An arginine in a loop just ahead of an exposed strand marks the binding site on the target, a histidine kinase from Burkholderiales. The sequence used here may represent a single domain of that protein.

Target sequence: MRDKMLAGDVCNRIVVIAERGLSLVQAAQLMRKRHVGCLVVVDETGAGRLVVGMLTDRDIVTAVIARELDAAVLTVGDVMSRELISALEDDSIKDMLVTMRRKGIRRLPVVTTQGMLVGLVTLDDVLSLMAEQLREMASLVETEALRERRERA

Starting minibinder, 68 residues: SPSDDGLLLEYILDKSRPLGGLFIRSPPPSTTPPRSAEEVAEEALRFFAERGRPRGARELRELLAEVR

In silico complex, binder last:
């Protein structure tokens, strides 16, 4: 159904998160334990989990190796990307793909209009959903062509 | 225990949203967890299933299989 193809309907609601005070070492350990390459960074509020950034394994490598910072004293908040790039629940699959391409990102937090975390969508998710939509459309065209042939016979 | 590599995990079921969310994080120090990770995950599975979220329920069942 069309309603199930919006960001809020298709996002993964099992999300690995961090608060900005989590140490960089613990963040790397969390990524390893849960087999993820990024964490959605949130502030806990009375209204929910406000998304404030993202931290990737590449961000950690850049901070520690390229900038020679001491991982033992860094936190998620020190290293995380501060440009918040997210999707709203009502964004379409195409909207999310355009955003991911424009910003060069592979993962997109889905949020409410107040910025509260709803879920996470990956580029692989978007591509898989678009491929399924294409298959459904191709099947409909084939079925209609077969029905039209029978009606003319 | 899944935390033998030095990291404890906290599972948070967010019932404040109509379709919910299950969040995984490192807990704050010295917190006493009120429920097991399995209890929270099973509650989330029922919650997602009741709201017609087959992808979320499938992914959660996979997570539960890892924990067991």
């Amino acid at each position: 159904m069309r309603d199930k193809m919006l960001a809020g309907d298709v996002c993964n609601r099992i999300v690995v998160i961090a608060e900005r005070g989590l140490s960089l070492v613990q963040a790397a350990q969390l990524m390893r334990k849960r087999h993820v390459g990024c964490l959605v960074v949130v502030d806990e509020t009375g209204a929910g989990r406000l998304v404030v950034g993202m931290l990737t394994d590449r961000d950690i490598v850049t901070a520690v190796i390229a900038r020679e910072l001491d991982a033992a004293v860094l936190t998620v908040g020190d290293v995380m990307s501060r440009e918040l790039i997210s999707a709203l629940e009502d964004d379409s699959i195409k909207d999310m793909l355009v955003t991911m391409r424009r910003k060069g990102i592979r993962r997109l937090p889905v949020v409410t209009t107040q910025g509260m975390l709803v879920g996470l969508v990956t580029l692989d998710d978007v591509l898989s959903l678009m491929a399924e939509q294409l298959r459904e459309m191709a099947s409909l065209v084939e079925t209609e062509a077969l029905r039209e042939r029978r009606e003319r016979a | 225990s899944p935390s033998d590599d030095g990291l404890l995990l906290e599972y948070i079921l967010d019932k404040s949203r109509p379709l919910g969310g299950l969040f995984i994080r490192s807990p704050p120090p010295s917190t006493t967890p009120p429920r097991s990770a399995e209890e929270v995950a099973e509650e989330a599975l029922r919650f997602f299933a009741e709201r017609g979220r087959p992808r979320g329920a499938r992914e959660l069942r996979e997570l539960l299989a890892e924990v067991r």

That arginine is target R13. In the starting design, binder L22 and I24, in the second strand, pair through backbone hydrogen bonds with target R13, V15 and I17. The binder's N-terminal loop lies against the target helix bearing Q29 to R34, and its second helix passes over target N12 and I14. Each trial alters the working design, meaning the best variant up to that point. All structures and outcomes are computed predictions rather than measurements, and real binding may differ.

## Trial 1: Y11E

Against the target, Y11E makes for a far worse predicted binder. Y11, in the binder's first strand, only grazes target R34, yet the glutamate variant cannot be placed reliably on the target. So slight a contact does not explain the loss.

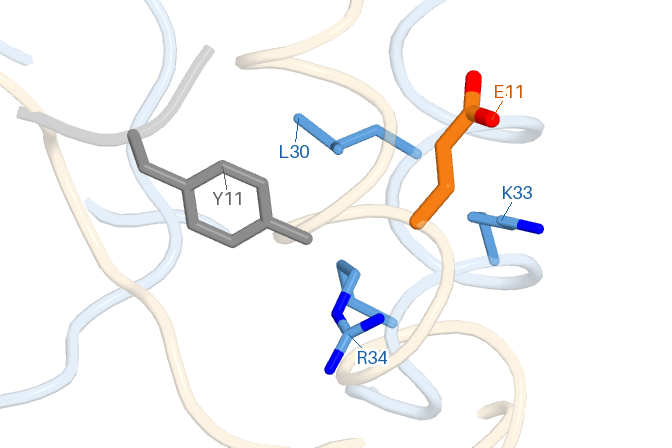
Y11E laid onto the earlier design's pose, with the old side chain in gray, the new one in orange and target L30, K33 and R34 in blue. Only one of the repeated predictions is pictured each time, with dashes for its possible hydrogen bonds; only those that persist from model to model count as bonds in the text.

## Trial 2: I24E

Computed against the working design, I24E is strongly negative for binding. Binder I24 pairs with the target strand and rests its side chain on target V16 and R34, whereas the variant has no dependable binding mode. A charge is probably costly in this partly nonpolar setting.

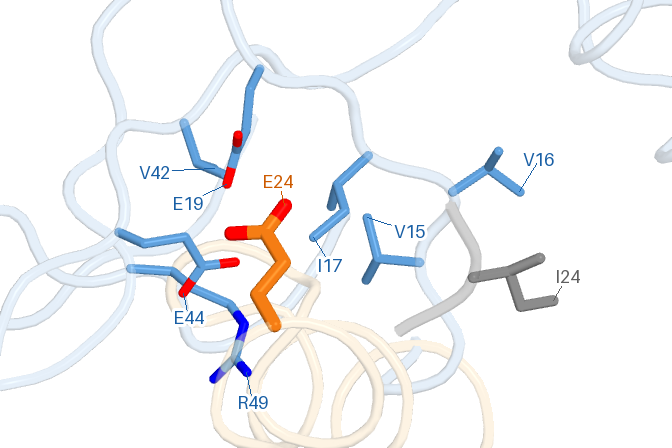
I24E superimposed on the earlier pose, with target V15, V16, I17 and E19.

## Trial 3: G21Q

The interface with G21Q is predicted to be far worse than that of the working design. G21, in the binder's second strand, makes only marginal contact with target R13. With glutamine the arrangement of the complex becomes uncertain, perhaps because a long side chain fits poorly beside the paired strands.

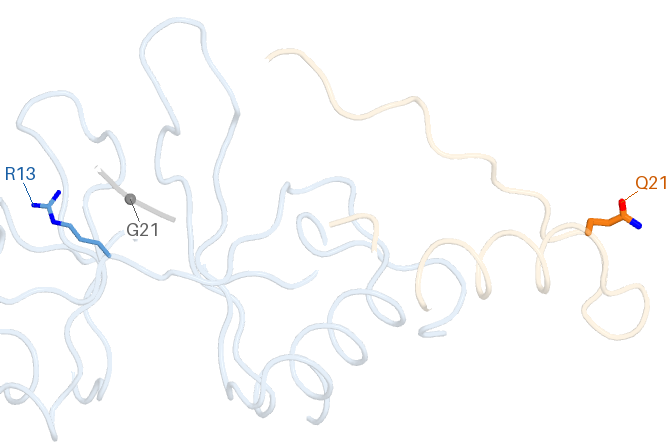
G21Q overlaid on the earlier pose, with target R13.

## Trial 4: L22V

Relative to the working design, L22V is expected to bind far worse. Binder L22 pairs with the backbone of target R13 and V15 and leans on I14; the variant finds no well-defined position. Valine suits strands in general, but its shorter, β-branched side chain may not reproduce this packing.

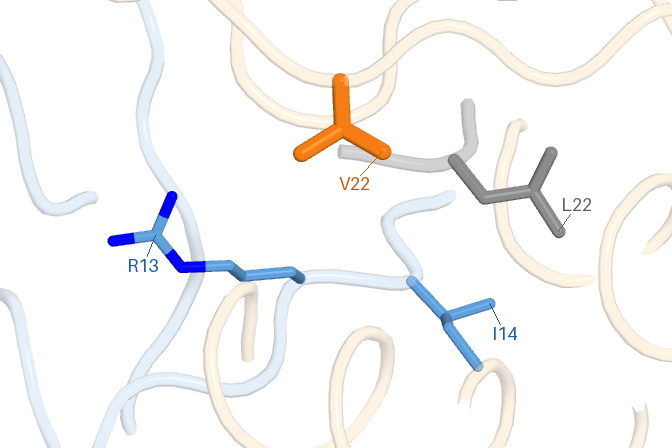
Binder L22V laid onto the earlier pose, with target R13 and I14.

## Trial 5: R53T

R53T makes the modelled interaction with the target much weaker. R53, in a binder loop, lies against target D9 and hydrogen-bonds to its backbone. Threonine removes a positive charge close to target R13, but leaves the binder's placement unresolved. The reach of arginine seems to outweigh any repulsion.

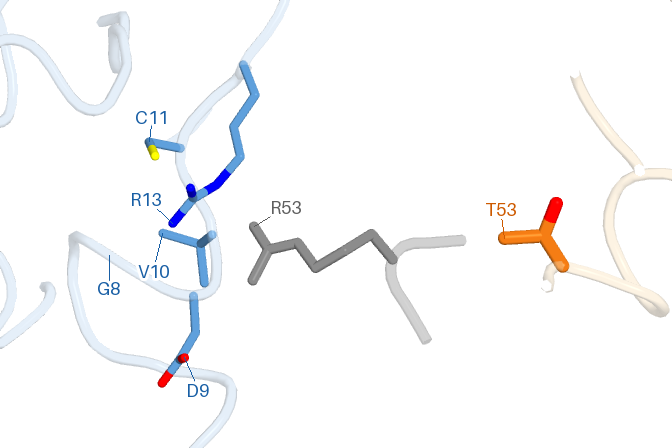
R53T superimposed on the earlier pose, with target D9, C11 and R13.

## Trial 6: G20S

G20S is predicted to make for a much poorer binder. G20, in the loop entering the binder's second strand, hydrogen-bonds through its backbone to target R13. No convincing complex emerges with serine, possibly because the loop needs a conformation most accessible to glycine.

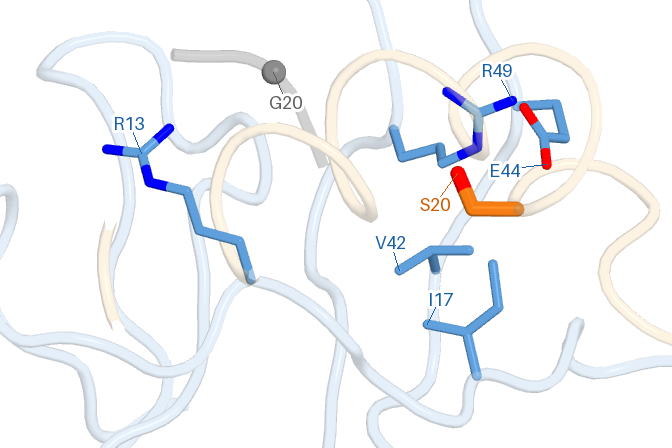
G20S overlaid on the earlier pose, with target residues including R13, I17 and R49.

## Trial 7: Y11D

The computed outcome for Y11D, set against the working design, is strongly negative. Binder Y11 again gives up its glancing contact with target R34, and again no reliable complex results. The similar behavior of both acids suggests that the ring supports the binder's own structure or that negative charge is unwelcome here.

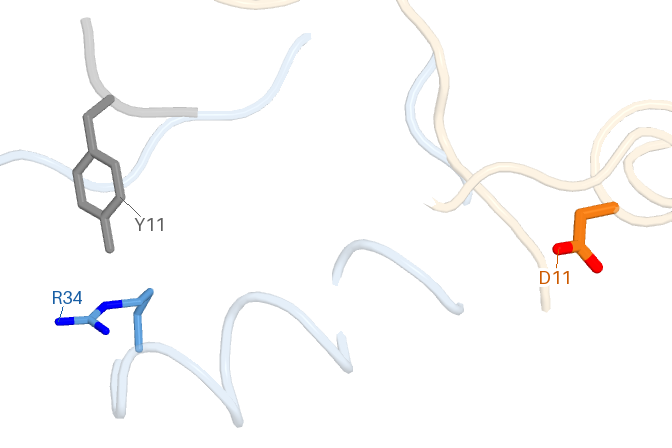
Y11D laid onto the earlier pose, with target R34.

## Trial 8: L7M

With L7M, the predicted interface is far worse than that of the working design. L7, in the binder's N-terminal loop, sits against Q29 and L30 of the target helix, while the methionine variant has no trustworthy placement. Both side chains are hydrophobic, so the branched shape of leucine may be what matters.

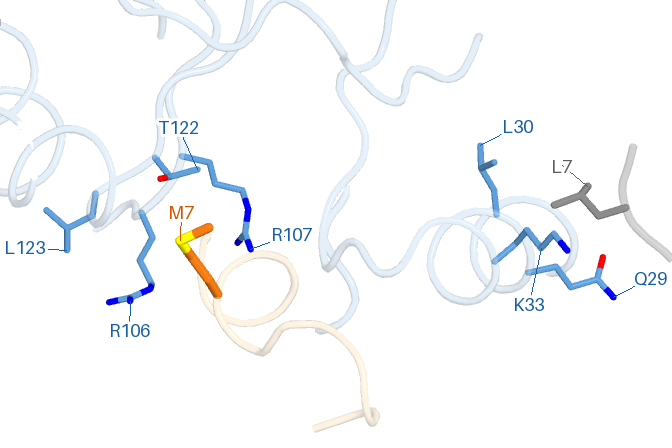
L7M superimposed on the earlier pose, with target residues including Q29, L30 and K33.

## Trial 9: G21T

Relative to the working design, G21T is expected to bind better. Where glycine hardly reaches target R13, threonine packs against R13 and V118 and hydrogen-bonds to the V118 backbone. Binder R53 also gains a hydrogen bond to the backbone of target C11, and binder E59 meets target I14. A compact, strand-favoring residue with a hydroxyl appears to fit where glutamine does not. G21T is carried forward.

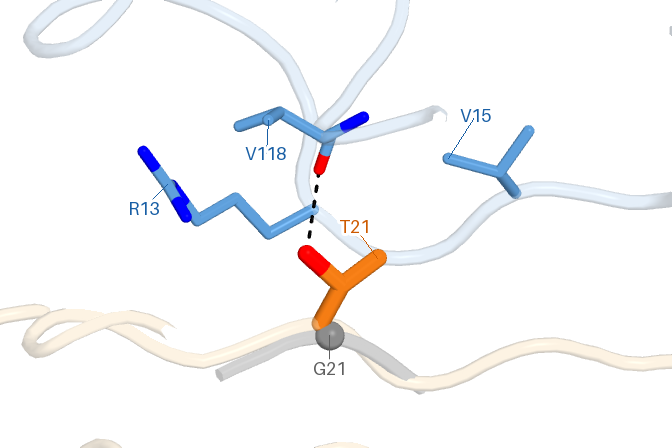
G21T with target R13, V15 and V118.

## Trial 10: E59I

E59I makes the predicted interaction much weaker than in the working design. E59, in the binder's second helix, hydrogen-bonds to target N12 and touches I14; isoleucine keeps only the I14 contact. Binder L7 also loses contacts with target Q26 and K33, and binder D14 its salt bridge to target R49. The position seems to need a polar tip as well as packing.

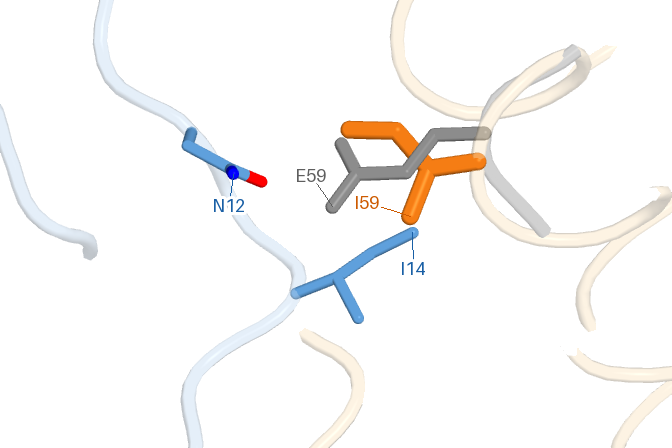
E59I with target N12 and I14.

## Trial 11: T21D

Against the target, T21D makes for a far worse modelled binder. Binder T21 engages target R13 and V118, but aspartate leaves the binding mode in doubt despite the nearby arginine. A likely reason is that a carboxylate can neither donate a hydrogen bond to the V118 backbone nor replace the threonine methyl group.

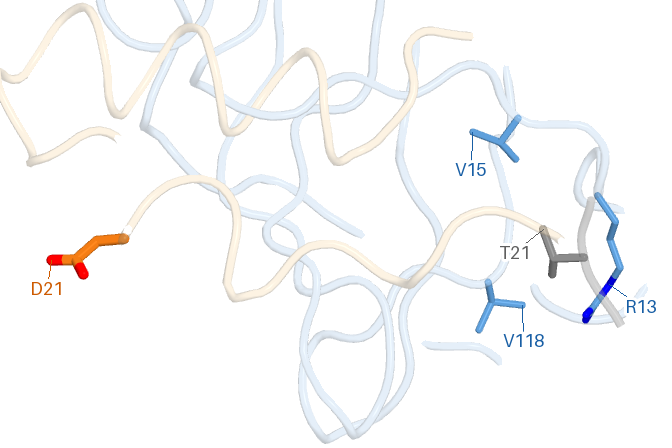
T21D overlaid on the earlier pose, with target R13, V15 and V118.

## Trial 12: E66N

Computed against the working design, E66N is negative for binding. In this background E66, late in the binder's second helix, only brushes target H35, and asparagine makes no lasting contact. Elsewhere, binder R55 gains packing with target D125, but binder F23 parts from target V15, and binder R53 and E59 lose hydrogen bonds to target D9 and N12, respectively. The effect may be indirect, since asparagine is a poor helix former.

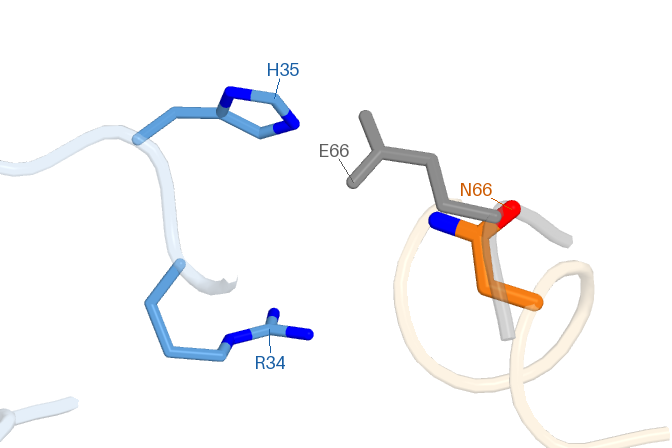
E66N with target R34 and H35.

## Trial 13: G56E

The interface with G56E is predicted to be far better than that of the working design. G56, in the binder's second helix, scarcely meets target I14. Glutamate lies along target R13 and I14 and hydrogen-bonds to the R13 backbone. Binder L63 gains contact with target R34, although binder F23 loses target V15. The side chain probably fills a gap, and replacing glycine may also steady the helix. G56E joins G21T in the working design.

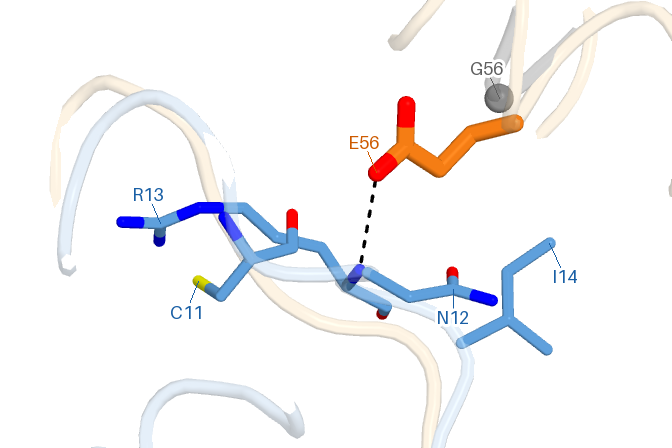
G56E with target C11, N12, R13 and I14.

## Trial 14: I24T

Relative to the working design, I24T is expected to bind far worse. Threonine keeps the β-branching of binder I24 but offers less nonpolar surface to target V16 and R34, and the variant cannot be positioned with confidence. Together with I24E, this suggests a need for hydrophobic bulk.

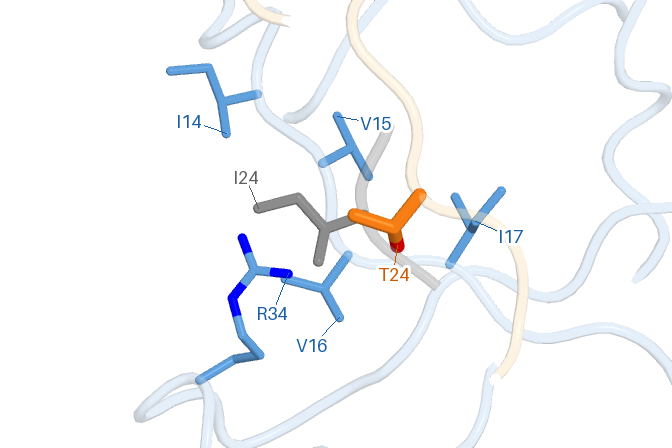
I24T with target V15, V16, I17 and R34.

## Trial 15: S26V

S26V makes the modelled interaction neither appreciably stronger nor weaker. S26, in the loop after the binder's second strand, skims target L22, Q26 and L30. Valine settles against target L22 and L30, but this added hydrophobic contact brings no evident benefit, and serine is retained.

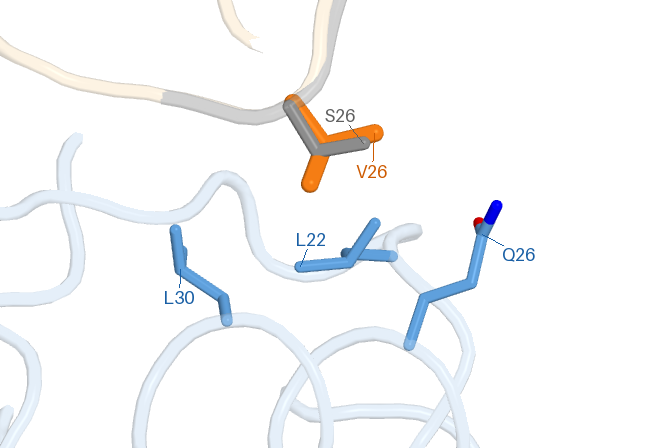
S26V with target L22, Q26 and L30.

## Trial 16: E66Q

E66Q is predicted to make for an essentially unchanged binder. Binder E66 now forms a salt bridge with target R34, whereas glutamine has no persistent partner, so the bridge appears dispensable. Glutamine suits helices better than asparagine, which may explain the contrast with E66N. The mutation is not kept.

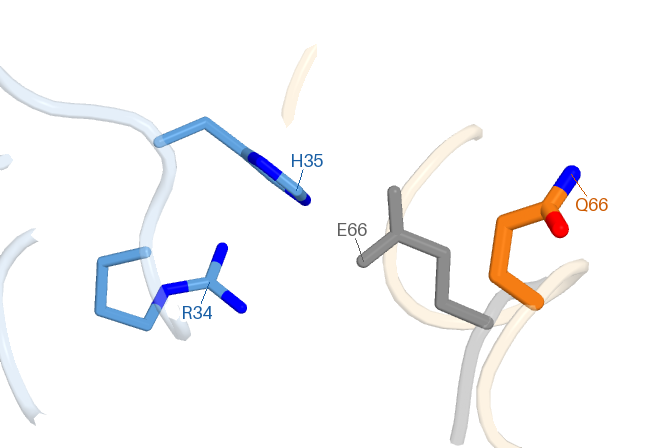
E66Q with target R34 and H35.

## Trial 17: E56D

The computed outcome for E56D is negative relative to the working design. Aspartate preserves the contact with target R13 and the hydrogen bond to its backbone, but no longer packs against I14. Among other shifts, binder F48 meets target I14, and binder R55 trades contact with target N12 for a hydrogen bond to the target V10 backbone. These apparently do not make up for the shorter side chain.

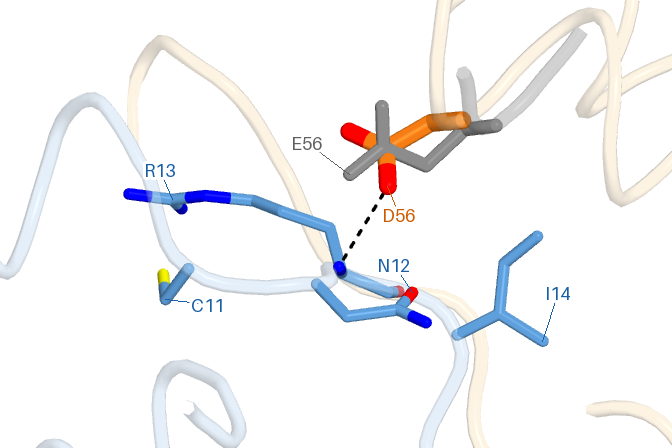
E56D with target C11, N12, R13 and I14.

## Trial 18: R55Q

With R55Q, the predicted interface is about equal to that of the working design. R55, in the binder's second helix, rests on target N12 and forms a salt bridge with D125; glutamine makes only faint contact with either. This ion pair seems to add little, perhaps because water competes for it. The working design keeps R55.

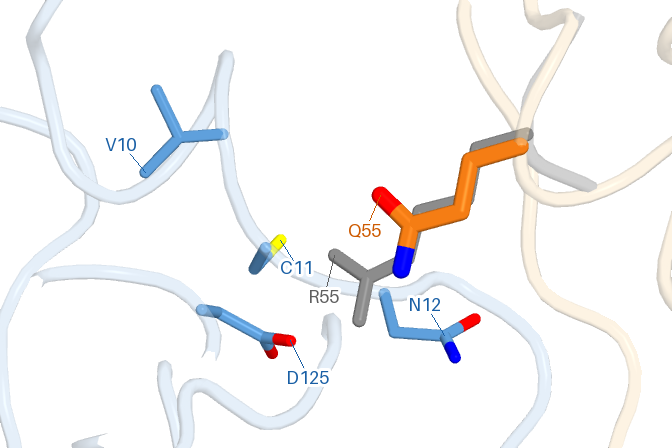
R55Q with target V10, C11, N12 and D125.

## Trial 19: L22W

Relative to the working design, L22W is expected to bind far worse. Tryptophan retains the backbone pairing with target R13 and V15 and the contact with I14. Further away, binder I12 gains contact with target R49, while binder L7 loses its hydrogen bond to target K33 and binder L63 leaves target R34. The local contacts do not explain the loss, though the large ring may shift the binder away from the target helix.

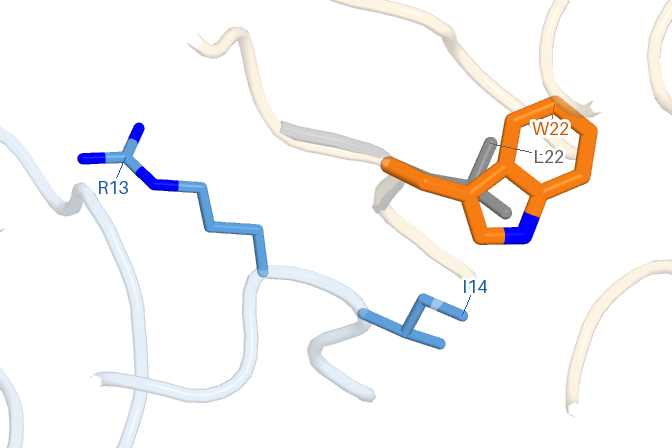
Binder L22W with target R13 and I14.

## The final design and the target's preferences

The best design overall is G21T+G56E, which has a confidently modelled interface and is predicted to bind far better than the starting design.

Final sequence: SPSDDGLLLEYILDKSRPLGTLFIRSPPPSTTPPRSAEEVAEEALRFFAERGRPREARELRELLAEVR

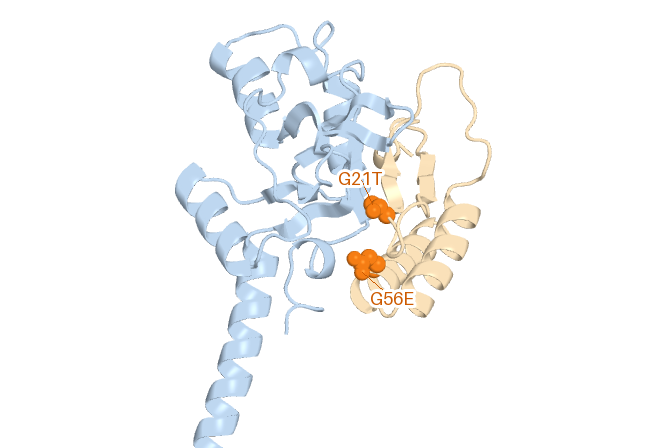
The whole final complex, with the target in pale blue, the binder in pale orange and the side chains of G21T+G56E as orange spheres.

The predictions favor a binder that pairs a strand with target R13 to I17 and surrounds R13 and I14 with closely fitting side chains. Along that binder segment they favor glycine at 20, threonine at 21 to reach the backbone of target V118, leucine at 22 against target I14, and isoleucine at 24 against target V16 and R34. In and just before the second helix, they favor long polar side chains that hydrogen-bond to the target loop: R53, E56 and E59, with both glutamates also covering target I14. Binder L7 against the target helix is worth preserving, as is Y11, although its role is unclear.

The predictions disfavor serine at binder position 20, glutamine or aspartate at 21, a smaller or much larger residue at 22, polar residues at 24, acids at 11 and methionine at 7. They also count against shortening 53 or 56, removing the polar tip at 59 and placing asparagine at 66. The salt bridges from binder R55 and E66, taken singly, and extra hydrophobic contact at 26 make little computed difference. Predicted binding to this target appears to depend more on side-chain fit and hydrogen bonds to its backbone than on those charge pairs.